The target is a peptide ABC transporter substrate-binding protein from Pseudomonadota.

Target sequence: MRDIRESDWKVLRRLHPLALDRYCERTLGECVQIATGGAESAHARYLALYRLVQARDKTLGMAFDNPRRSTAIMTLISLARLDLLTASELDALSDETREAILRALEPLD

Starting nanobody, numbered sequentially along the chain: QLQLVESGGGLVQAGGSMRLSCAASRNFPFNRVGWHRQAPGKQRELVAKIILSKLTYADSVKGRFTISRDNTKNTVYLQMNSLKVEDTAVYYCAAYDGMLKQTYWGQGTQVTVSS

A model of the two together, with the target as the first chain:
Amino acid sequence: MRDIRESDWKVLRRLHPLALDRYCERTLGECVQIATGGAESAHARYLALYRLVQARDKTLGMAFDNPRRSTAIMTLISLARLDLLTASELDALSDETREAILRALEPLD
Amino acid sequence: QLQLVESGGGLVQAGGSMRLSCAASRNFPFNRVGWHRQAPGKQRELVAKIILSKLTYADSVKGRFTISRDNTKNTVYLQMNSLKVEDTAVYYCAAYDGMLKQTYWGQGTQVTVSS
Repeated sequence: MRDIRESDWKVLRRLHPLALDRYCERTLGECVQIATGGAESAHARYLALYRLVQARDKTLGMAFDNPRRSTAIMTLISLARLDLLTASELDALSDETREAILRALEPLD
Repeated sequence: QLQLVESGGGLVQAGGSMRLSCAASRNFPFNRVGWHRQAPGKQRELVAKIILSKLTYADSVKGRFTISRDNTKNTVYLQMNSLKVEDTAVYYCAAYDGMLKQTYWGQGTQVTVSS
């Protein structure tokens, strides 16, 4: 697998913490929804919250673990598949890398 | 849970214009979103979609319809120009959440084009 262009690597380095914060914000939103659910008992809401955080932490570990230059394109694709990158952020990437990301999304449409 | 609400449909004369809106119940990035329609007795079909920066249109609406989004308002639009009787259908907004791997659909809005 060919290493990422240095310019695209720098973009990933900048985007990685932003994407992580977006993932956590979405997860916290889910936690609030569970915690304040009116129909469920407190015990059920406690258990649902615990299970959600555990499941989301597993995905977080898989998607955000220590990006390397050799795997950077796959990291960008994973972040895009999780809806953690914006269209304008793709504009900062080289045409080659942006097209690879978009192609990886289209077959899964 | 995310809810999508379409608005803007109604009755319009052929050759006219109409804009549909689809609002999300909460902050939602609309990275993968589209409009579908279902005419009486026909299957639901894609009209237009956005995947990040890429726009796709059905051949039957290309040049007449424009999809757009405004993430600050959590809203997606379908601008429909040069409407034809064949465009008569219920129009549905759909958005994909990649984190949940789930598609959300609105309730639909009726568009009726009279001759």

Every structure and outcome below is a model's prediction, and none is a laboratory measurement.

## Variant 1

Problem: What do the mutations Y96R and G98I, both in the binder's CDR3, do to the starting design?

Solution: The modelled interface deteriorates sharply, so the starting design remains the parent. Binder Y96 originally grazes target D83, and the G98 backbone hydrogen-bonds to the same aspartate. The variant cannot be placed reliably on the target. A branched isoleucine may disturb a backbone shape that glycine allows, but the arginine could also be responsible.

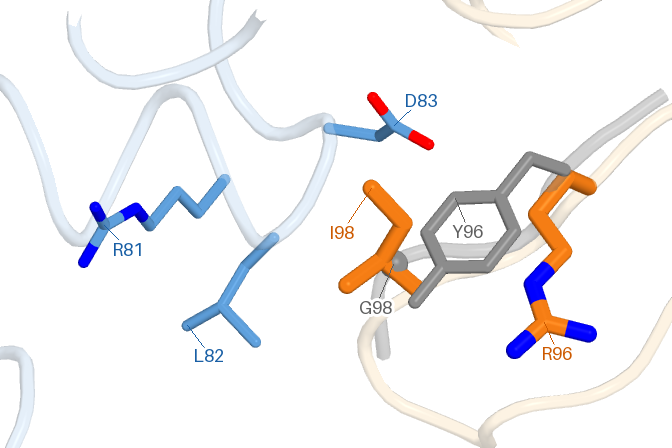
G98I and Y96R near target R81, L82 and D83, with old side chains gray, new ones orange and target residues blue. The close-ups each come from a single predicted structure, whose polar contacts are dashed; a bond that most other predictions lack is treated as absent in the text.

## Variant 2

Problem: How does the binder fare with P29D in CDR1 and M99T in CDR3?

Solution: It is far less likely to bind, by the model, and is dropped. In the parent, M99 lies against target Y23 and R26, while P29 skims target D83. No dependable arrangement emerges for the variant. Threonine may be too short to replace methionine, and the new aspartate may repel D83.

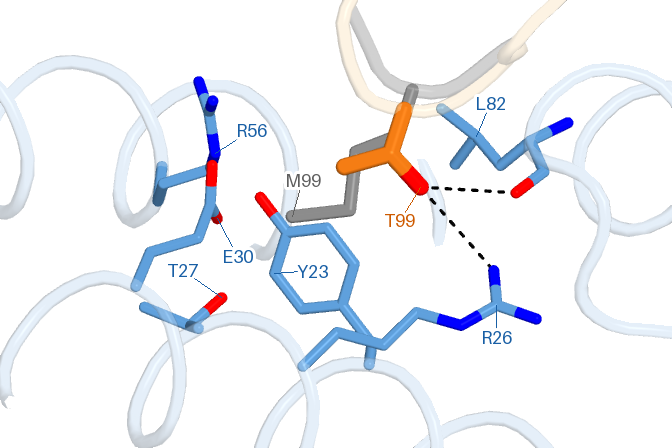
M99T among target Y23, R26, T27, E30, R56 and L82.

## Variant 3

Problem: What follows from V33A in CDR1 together with Y96W in CDR3?

Solution: The variant outperforms the parent in silico and replaces it. Binder position 33 has no consistent target contact before or after, and W96 only grazes target D83, as tyrosine does. The gains lie elsewhere: binder R26 meets target R26, binder P29 settles against target D83, and binder N31 adds a hydrogen bond to the target A87 backbone. CDR1 may have shifted, though neither mutation can be credited alone.

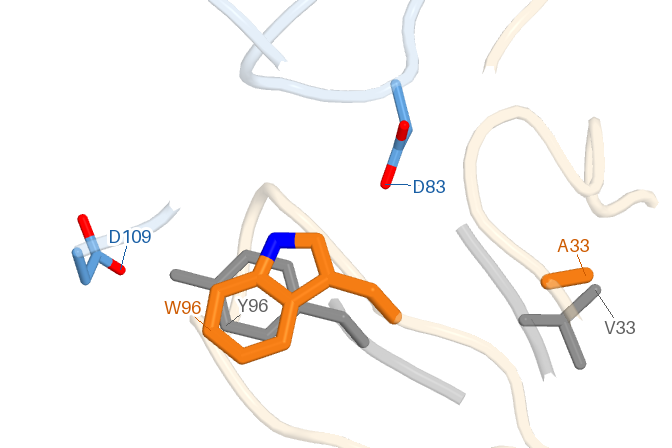
Y96W and V33A with target D83 and D109.

## Variant 4

Problem: How do K54R in CDR2 and the reversion W96Y in CDR3 compare with the new parent?

Solution: The pair is predicted to be tolerated, with no clear gain, and is not kept. Binder R54 retains lysine's contact with target L102 and adds salt bridges to target E99 and E106. Binder Y96 brushes target D83 and L108, and binder I51 reaches target E106. However, the CDR1 contacts gained in variant 3 disappear, which may cancel any benefit.

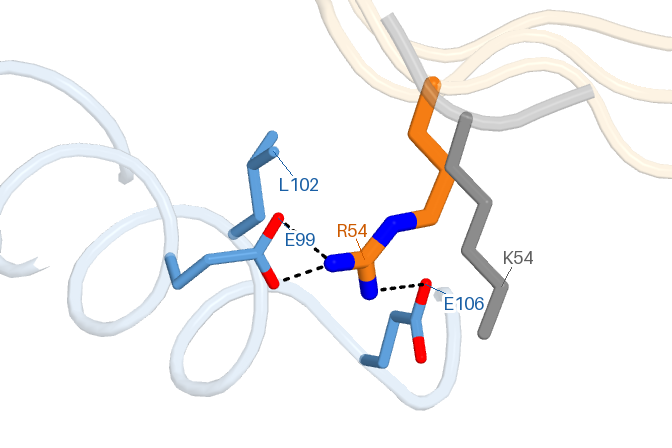
K54R beside target E99, L102 and E106.

## Variant 5

Problem: What is the effect of P29R in CDR1 combined with M99R in CDR3?

Solution: The combination is predicted to be severely damaging, and the parent stays. Its P29 rests on target D83 and T86, and its M99 on target Y23, R26 and R56. With the arginines, the model finds no convincing complex. Repulsion between binder R99 and the target arginines is plausible, as is a cost from losing proline's rigidity.

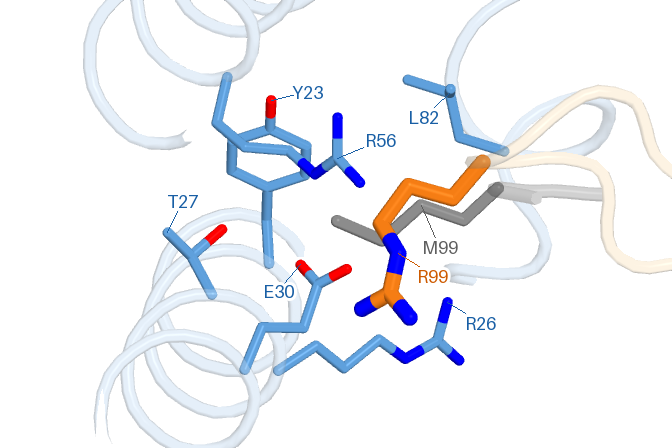
M99R among target Y23, R26, T27, E30, R56 and L82.

## Variant 6

Problem: What happens when CDR1 takes both P29H and N31F?

Solution: The variant is inferior by the score and is set aside. Binder H29 loses proline's steady contact with target D83 and T86. Binder F31 now leans on those residues, but its ring cannot make asparagine's hydrogen bonds to the target backbone at L85 and A87. A new salt bridge from binder K49 to target E106 apparently fails to compensate.

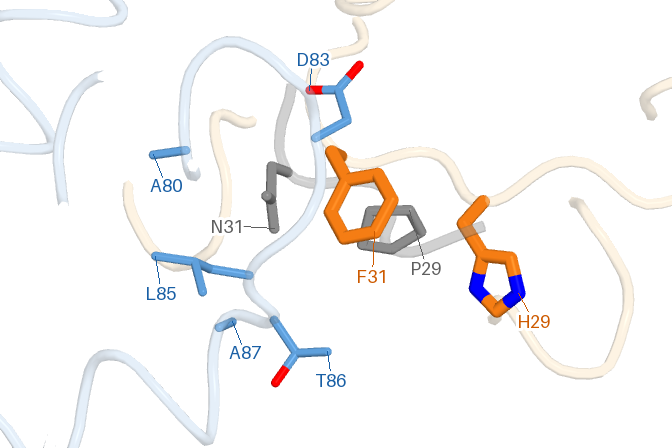
N31F and P29H near target A80, D83, L85, T86 and A87.

## Variant 7

Problem: How does the design respond to R26W in CDR1 and L100Y in CDR3?

Solution: The modelled interface improves, and both mutations are carried forward. Binder R26 sits against target R26, pairing like charges, whereas the neutral tryptophan touches it lightly. Binder L100 only skims target R26, E30 and R56, but Y100 lies against E30 and hydrogen-bonds to both E30 and R56. Relief of repulsion and the new hydroxyl group could each contribute.

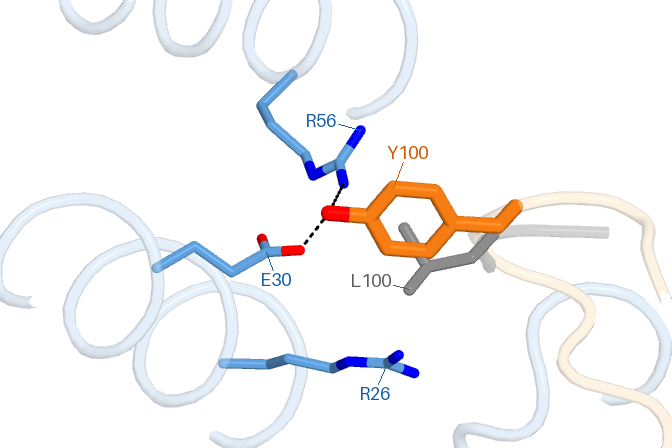
L100Y beside target R26, E30 and R56.

## Variant 8

Problem: What comes of L52V in CDR2 with D97E in CDR3?

Solution: The variant underperforms badly in silico and is discarded. Binder L52 nestles among target L90, L102 and L105, while the shorter valine loses L105 and picks up target A87. Binder E97 keeps aspartate's salt bridge to target R26 and its proximity to target D83. Binder I51 also loses target L102, and binder M99 loses target R26. Looser packing may explain how such conservative mutations cost so much.

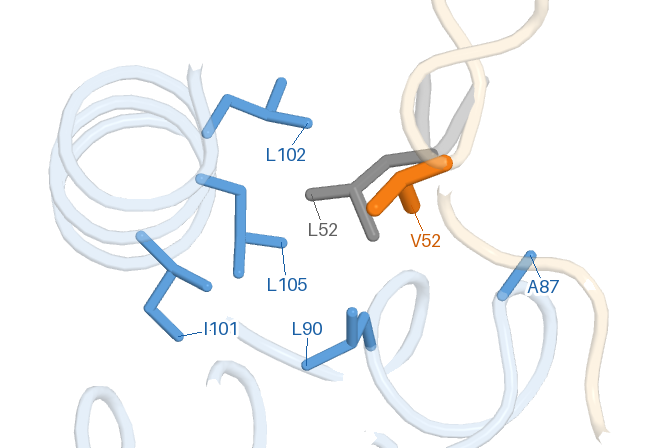
L52V among target A87, L90, I101, L102 and L105.

## Variant 9

Problem: What does the CDR3 mutation D97L do on its own?

Solution: By the model, it makes binding less likely, so D97 stays. That aspartate forms a salt bridge with target R26 despite lying near the negative target D83. Leucine removes both attraction and repulsion and merely brushes D83. Binder F28 gains contact with target R26, while binder P29 loses D83. The salt bridge seems to be worth more than the repulsion costs.

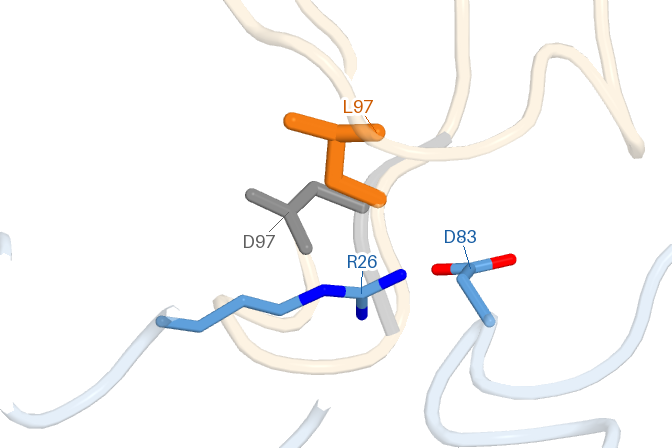
D97L with target R26 and D83.

## Variant 10

Problem: How do N31Y in CDR1 and S53H in CDR2 affect the design?

Solution: The modelled interface deteriorates greatly, and neither is kept. Binder H53 turns serine's faint contacts into packing with target A87 and a hydrogen bond to target D91. Binder Y31 lies across target D83, L85 and T86, but asparagine's bonds to the target backbone vanish, and binder P29 loses D83 and T86. As in variant 6, an aromatic ring looks like a poor substitute for N31, though neither variant isolates it.

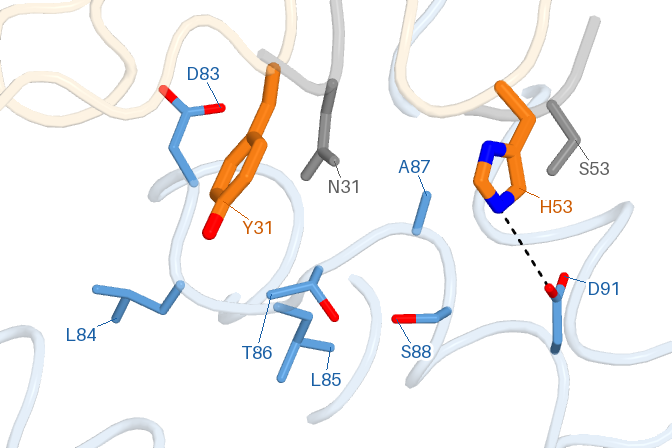
N31Y and S53H along target D83 to S88 and D91.

## Variant 11

Problem: Where do R32K in CDR1 and K54E in CDR2 leave the binder?

Solution: It is about level with the parent by the score, and the parent is retained. Binder R32 hydrogen-bonds to the target R81 backbone, pairs with target D83 and rests on target L105. Lysine instead bonds to the target backbone at L105, E106 and L108 and pairs with target D109. Binder E54 contacts target L102 more fully than K54 does, but lies near the like charge of target E106. Gains and losses appear to balance.

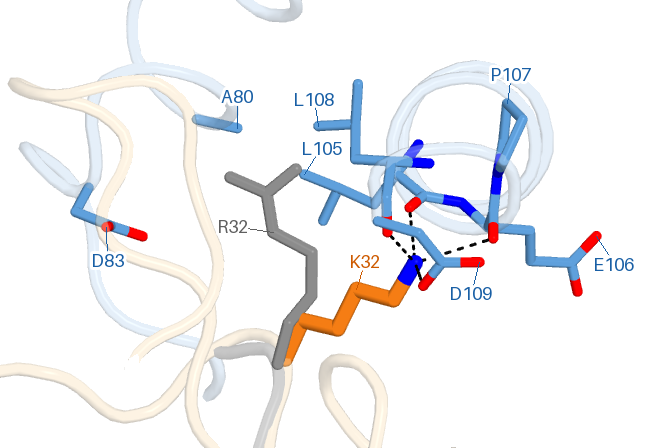
R32K with target A80, D83 and L105 to D109.

## Variant 12

Problem: What results from I51S in CDR2 plus M99K in CDR3?

Solution: This variant is far inferior by the score and goes no further. The parent's I51 contacts target L102, and its M99 contacts target Y23, R26 and R56, but the variant has no trustworthy docked position. Serine offers less nonpolar surface, and lysine would bring positive charge toward arginines. Either could account for the decline.

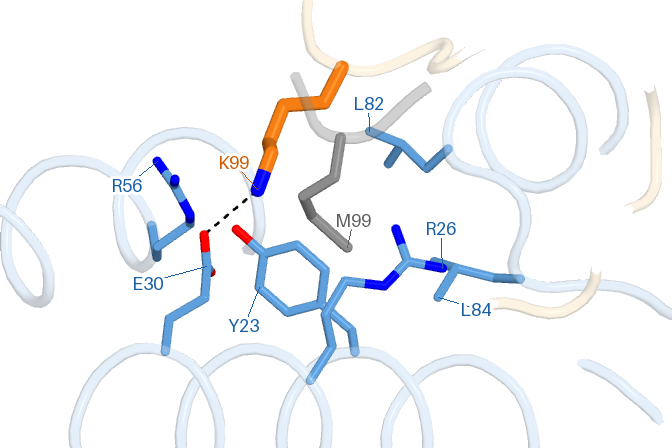
M99K among target Y23, R26, E30, R56, L82 and L84.

## Variant 13

Problem: How does the binder fare with R32F in CDR1 and S53Y in CDR2?

Solution: Binding becomes much less likely, by the model, and the parent stands. No reliable complex is predicted. Phenylalanine cannot reproduce arginine's salt bridge to target D83 or its hydrogen bond to target R81. Tyrosine may also crowd target A87 and D91, which the small serine only skims.

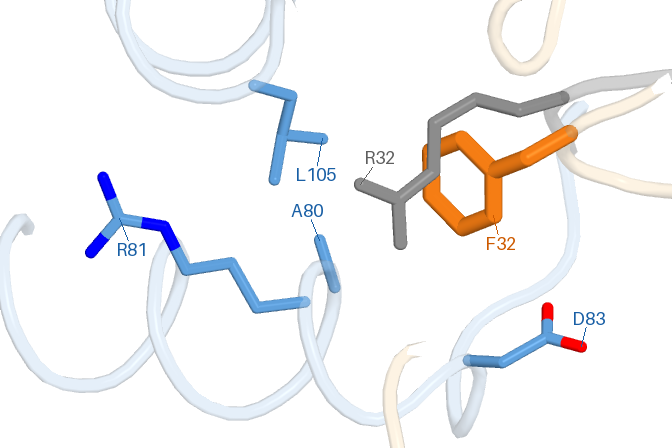
R32F near target A80, R81, D83 and L105.

## Variant 14

Problem: What is the effect of W96E alone in CDR3?

Solution: It is predicted to be tolerated without clear benefit, so W96 remains. Tryptophan and glutamate both make only marginal contact with target D83, while the variant adds contacts from binder I51 to target L105 and from binder L52 to target I101. The tryptophan ring seems to contribute little in this parent.

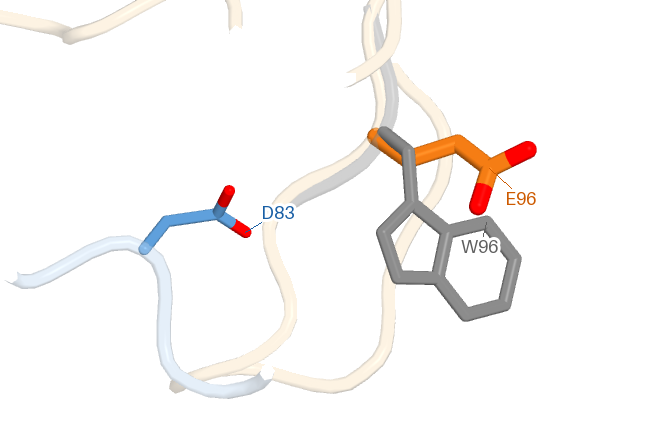
W96E beside target D83.

## Variant 15

Problem: What happens when L52I in CDR2 accompanies D97L in CDR3?

Solution: The pair underperforms in silico and is not adopted. Binder I52 preserves leucine's contacts with target L90, L102 and L105 and adds target A87. Binder L97 again forfeits the salt bridge to target R26, while binder N31 and I51 lose target A87 and L102, respectively. D97L alone gives a similar decline, so the isoleucine may matter little.

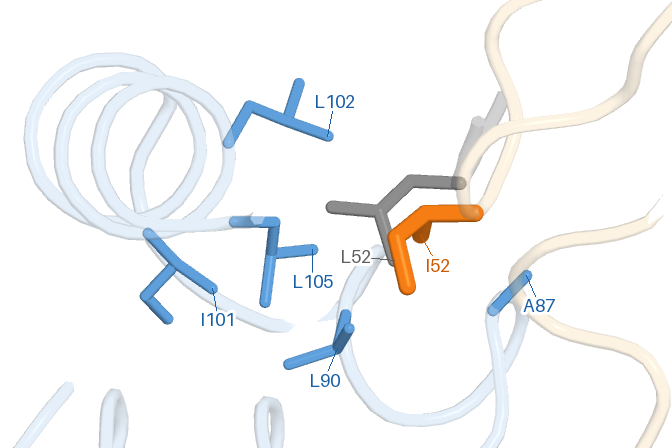
L52I among target A87, L90, I101, L102 and L105.

## Variant 16

Problem: How does F28Q in CDR1 compare with the parent?

Solution: The mutation is predicted to be damaging, and F28 is retained. Phenylalanine lies against target D83, whereas glutamine hydrogen-bonds to target R26 and the target L82 backbone. Meanwhile, binder N31 loses its bond to target A87, and binder L52 loses target L102. The new polar contacts may come at the expense of the fit elsewhere.

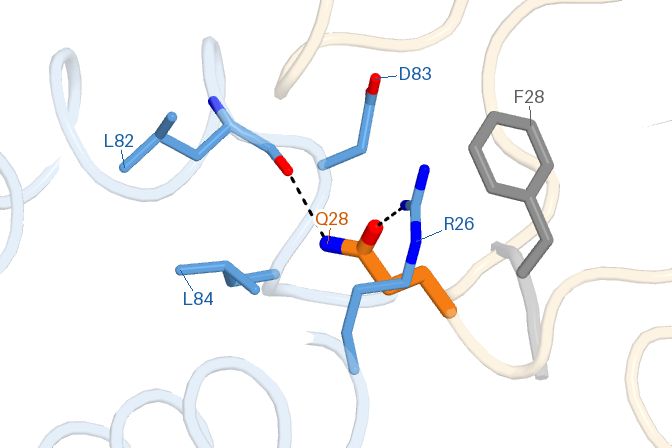
F28Q with target R26, L82, D83 and L84.

## Variant 17

Problem: What does R32E in CDR1 do by itself?

Solution: The modelled interface deteriorates severely, and the mutation is rejected. Arginine's contacts with target R81, D83 and L105 all disappear, and glutamate finds no lasting partner. The acidic target residues D83, E106 and D109 probably disfavor a negative charge here, consistent with the tolerance of lysine in variant 11.

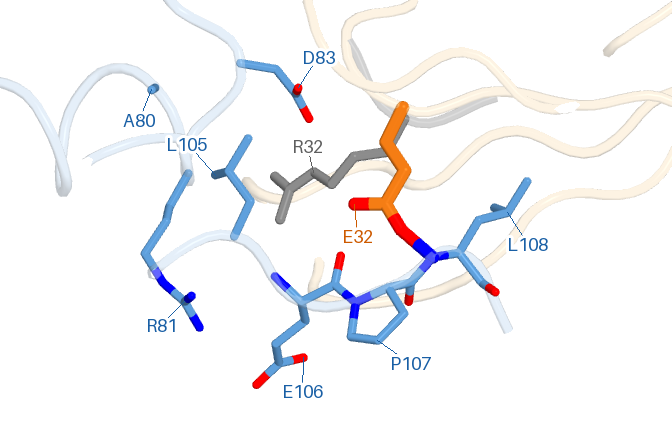
R32E near target A80, R81, D83 and L105 to L108.

## Variant 18

Problem: What follows from the CDR3 reversion W96Y on its own?

Solution: The variant is superior by the score and becomes the parent. Where tryptophan only grazes target D83, tyrosine lies against target E106 and L108, which plausibly explains the gain. The same reversion brings no net change in variant 4, but there it accompanies K54R in a parent lacking R26W and L100Y, so its value may depend on context.

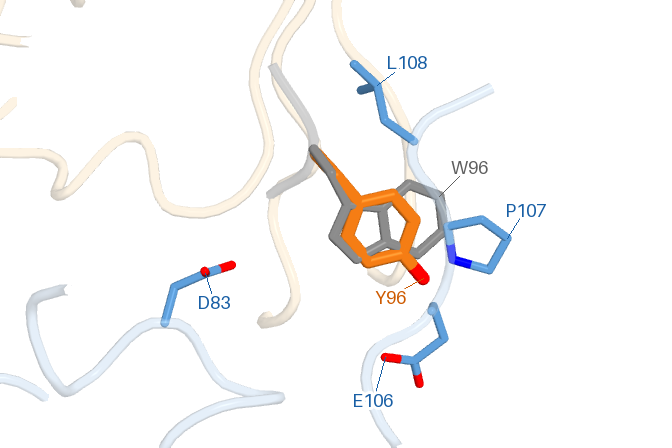
W96Y with target D83, E106, P107 and L108.

## What the target favors

Variant 18 is the best design overall. It carries R26W, V33A and L100Y, far outperforms the starting design in silico, and has a confidently predicted interface.

Final sequence: QLQLVESGGGLVQAGGSMRLSCAASWNFPFNRAGWHRQAPGKQRELVAKIILSKLTYADSVKGRFTISRDNTKNTVYLQMNSLKVEDTAVYYCAAYDGMYKQTYWGQGTQVTVSS

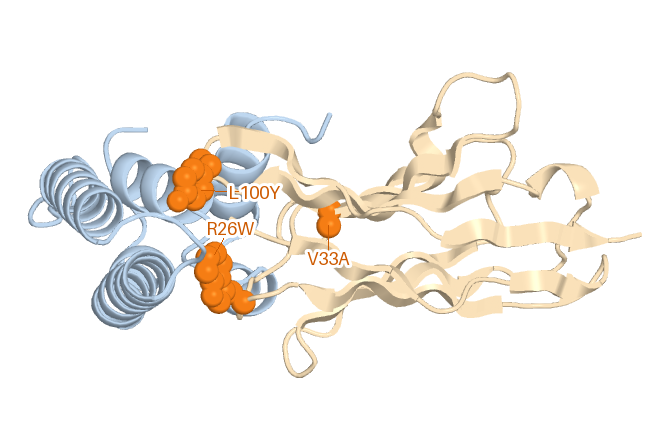
The final complex, with the target pale blue, the binder pale orange and the side chains changed by R26W, V33A and L100Y as orange spheres.

Around target D83, the predictions favor a binder with nonpolar F28 and P29 for packing and G98 for a backbone hydrogen bond. Binder N31 offers a small amide to the target backbone at L85 and A87. Binder position 32 prefers a positive charge, and in the final model its arginine bridges target D83 and E106.

On the target's leucine patch of L90, L102 and L105, the model favors large aliphatic side chains at binder positions 51 and 52. Nearby, binder S53 hydrogen-bonds to target D91, and binder Y96 covers target E106 and L108.

Around target R26 and R56, the favored binder supplies an acidic D97 for a salt bridge, neutral W26 and M99 for packing, and Y100 for hydrogen bonds to target E30 and R56.

The predictions argue most directly against a negative charge at binder position 32, leucine at 97 and glutamine at 28. Paired mutations also suggest avoiding aromatic rings at 31, smaller side chains at 51 and 52, bulk at 98, and short or positive side chains at 99.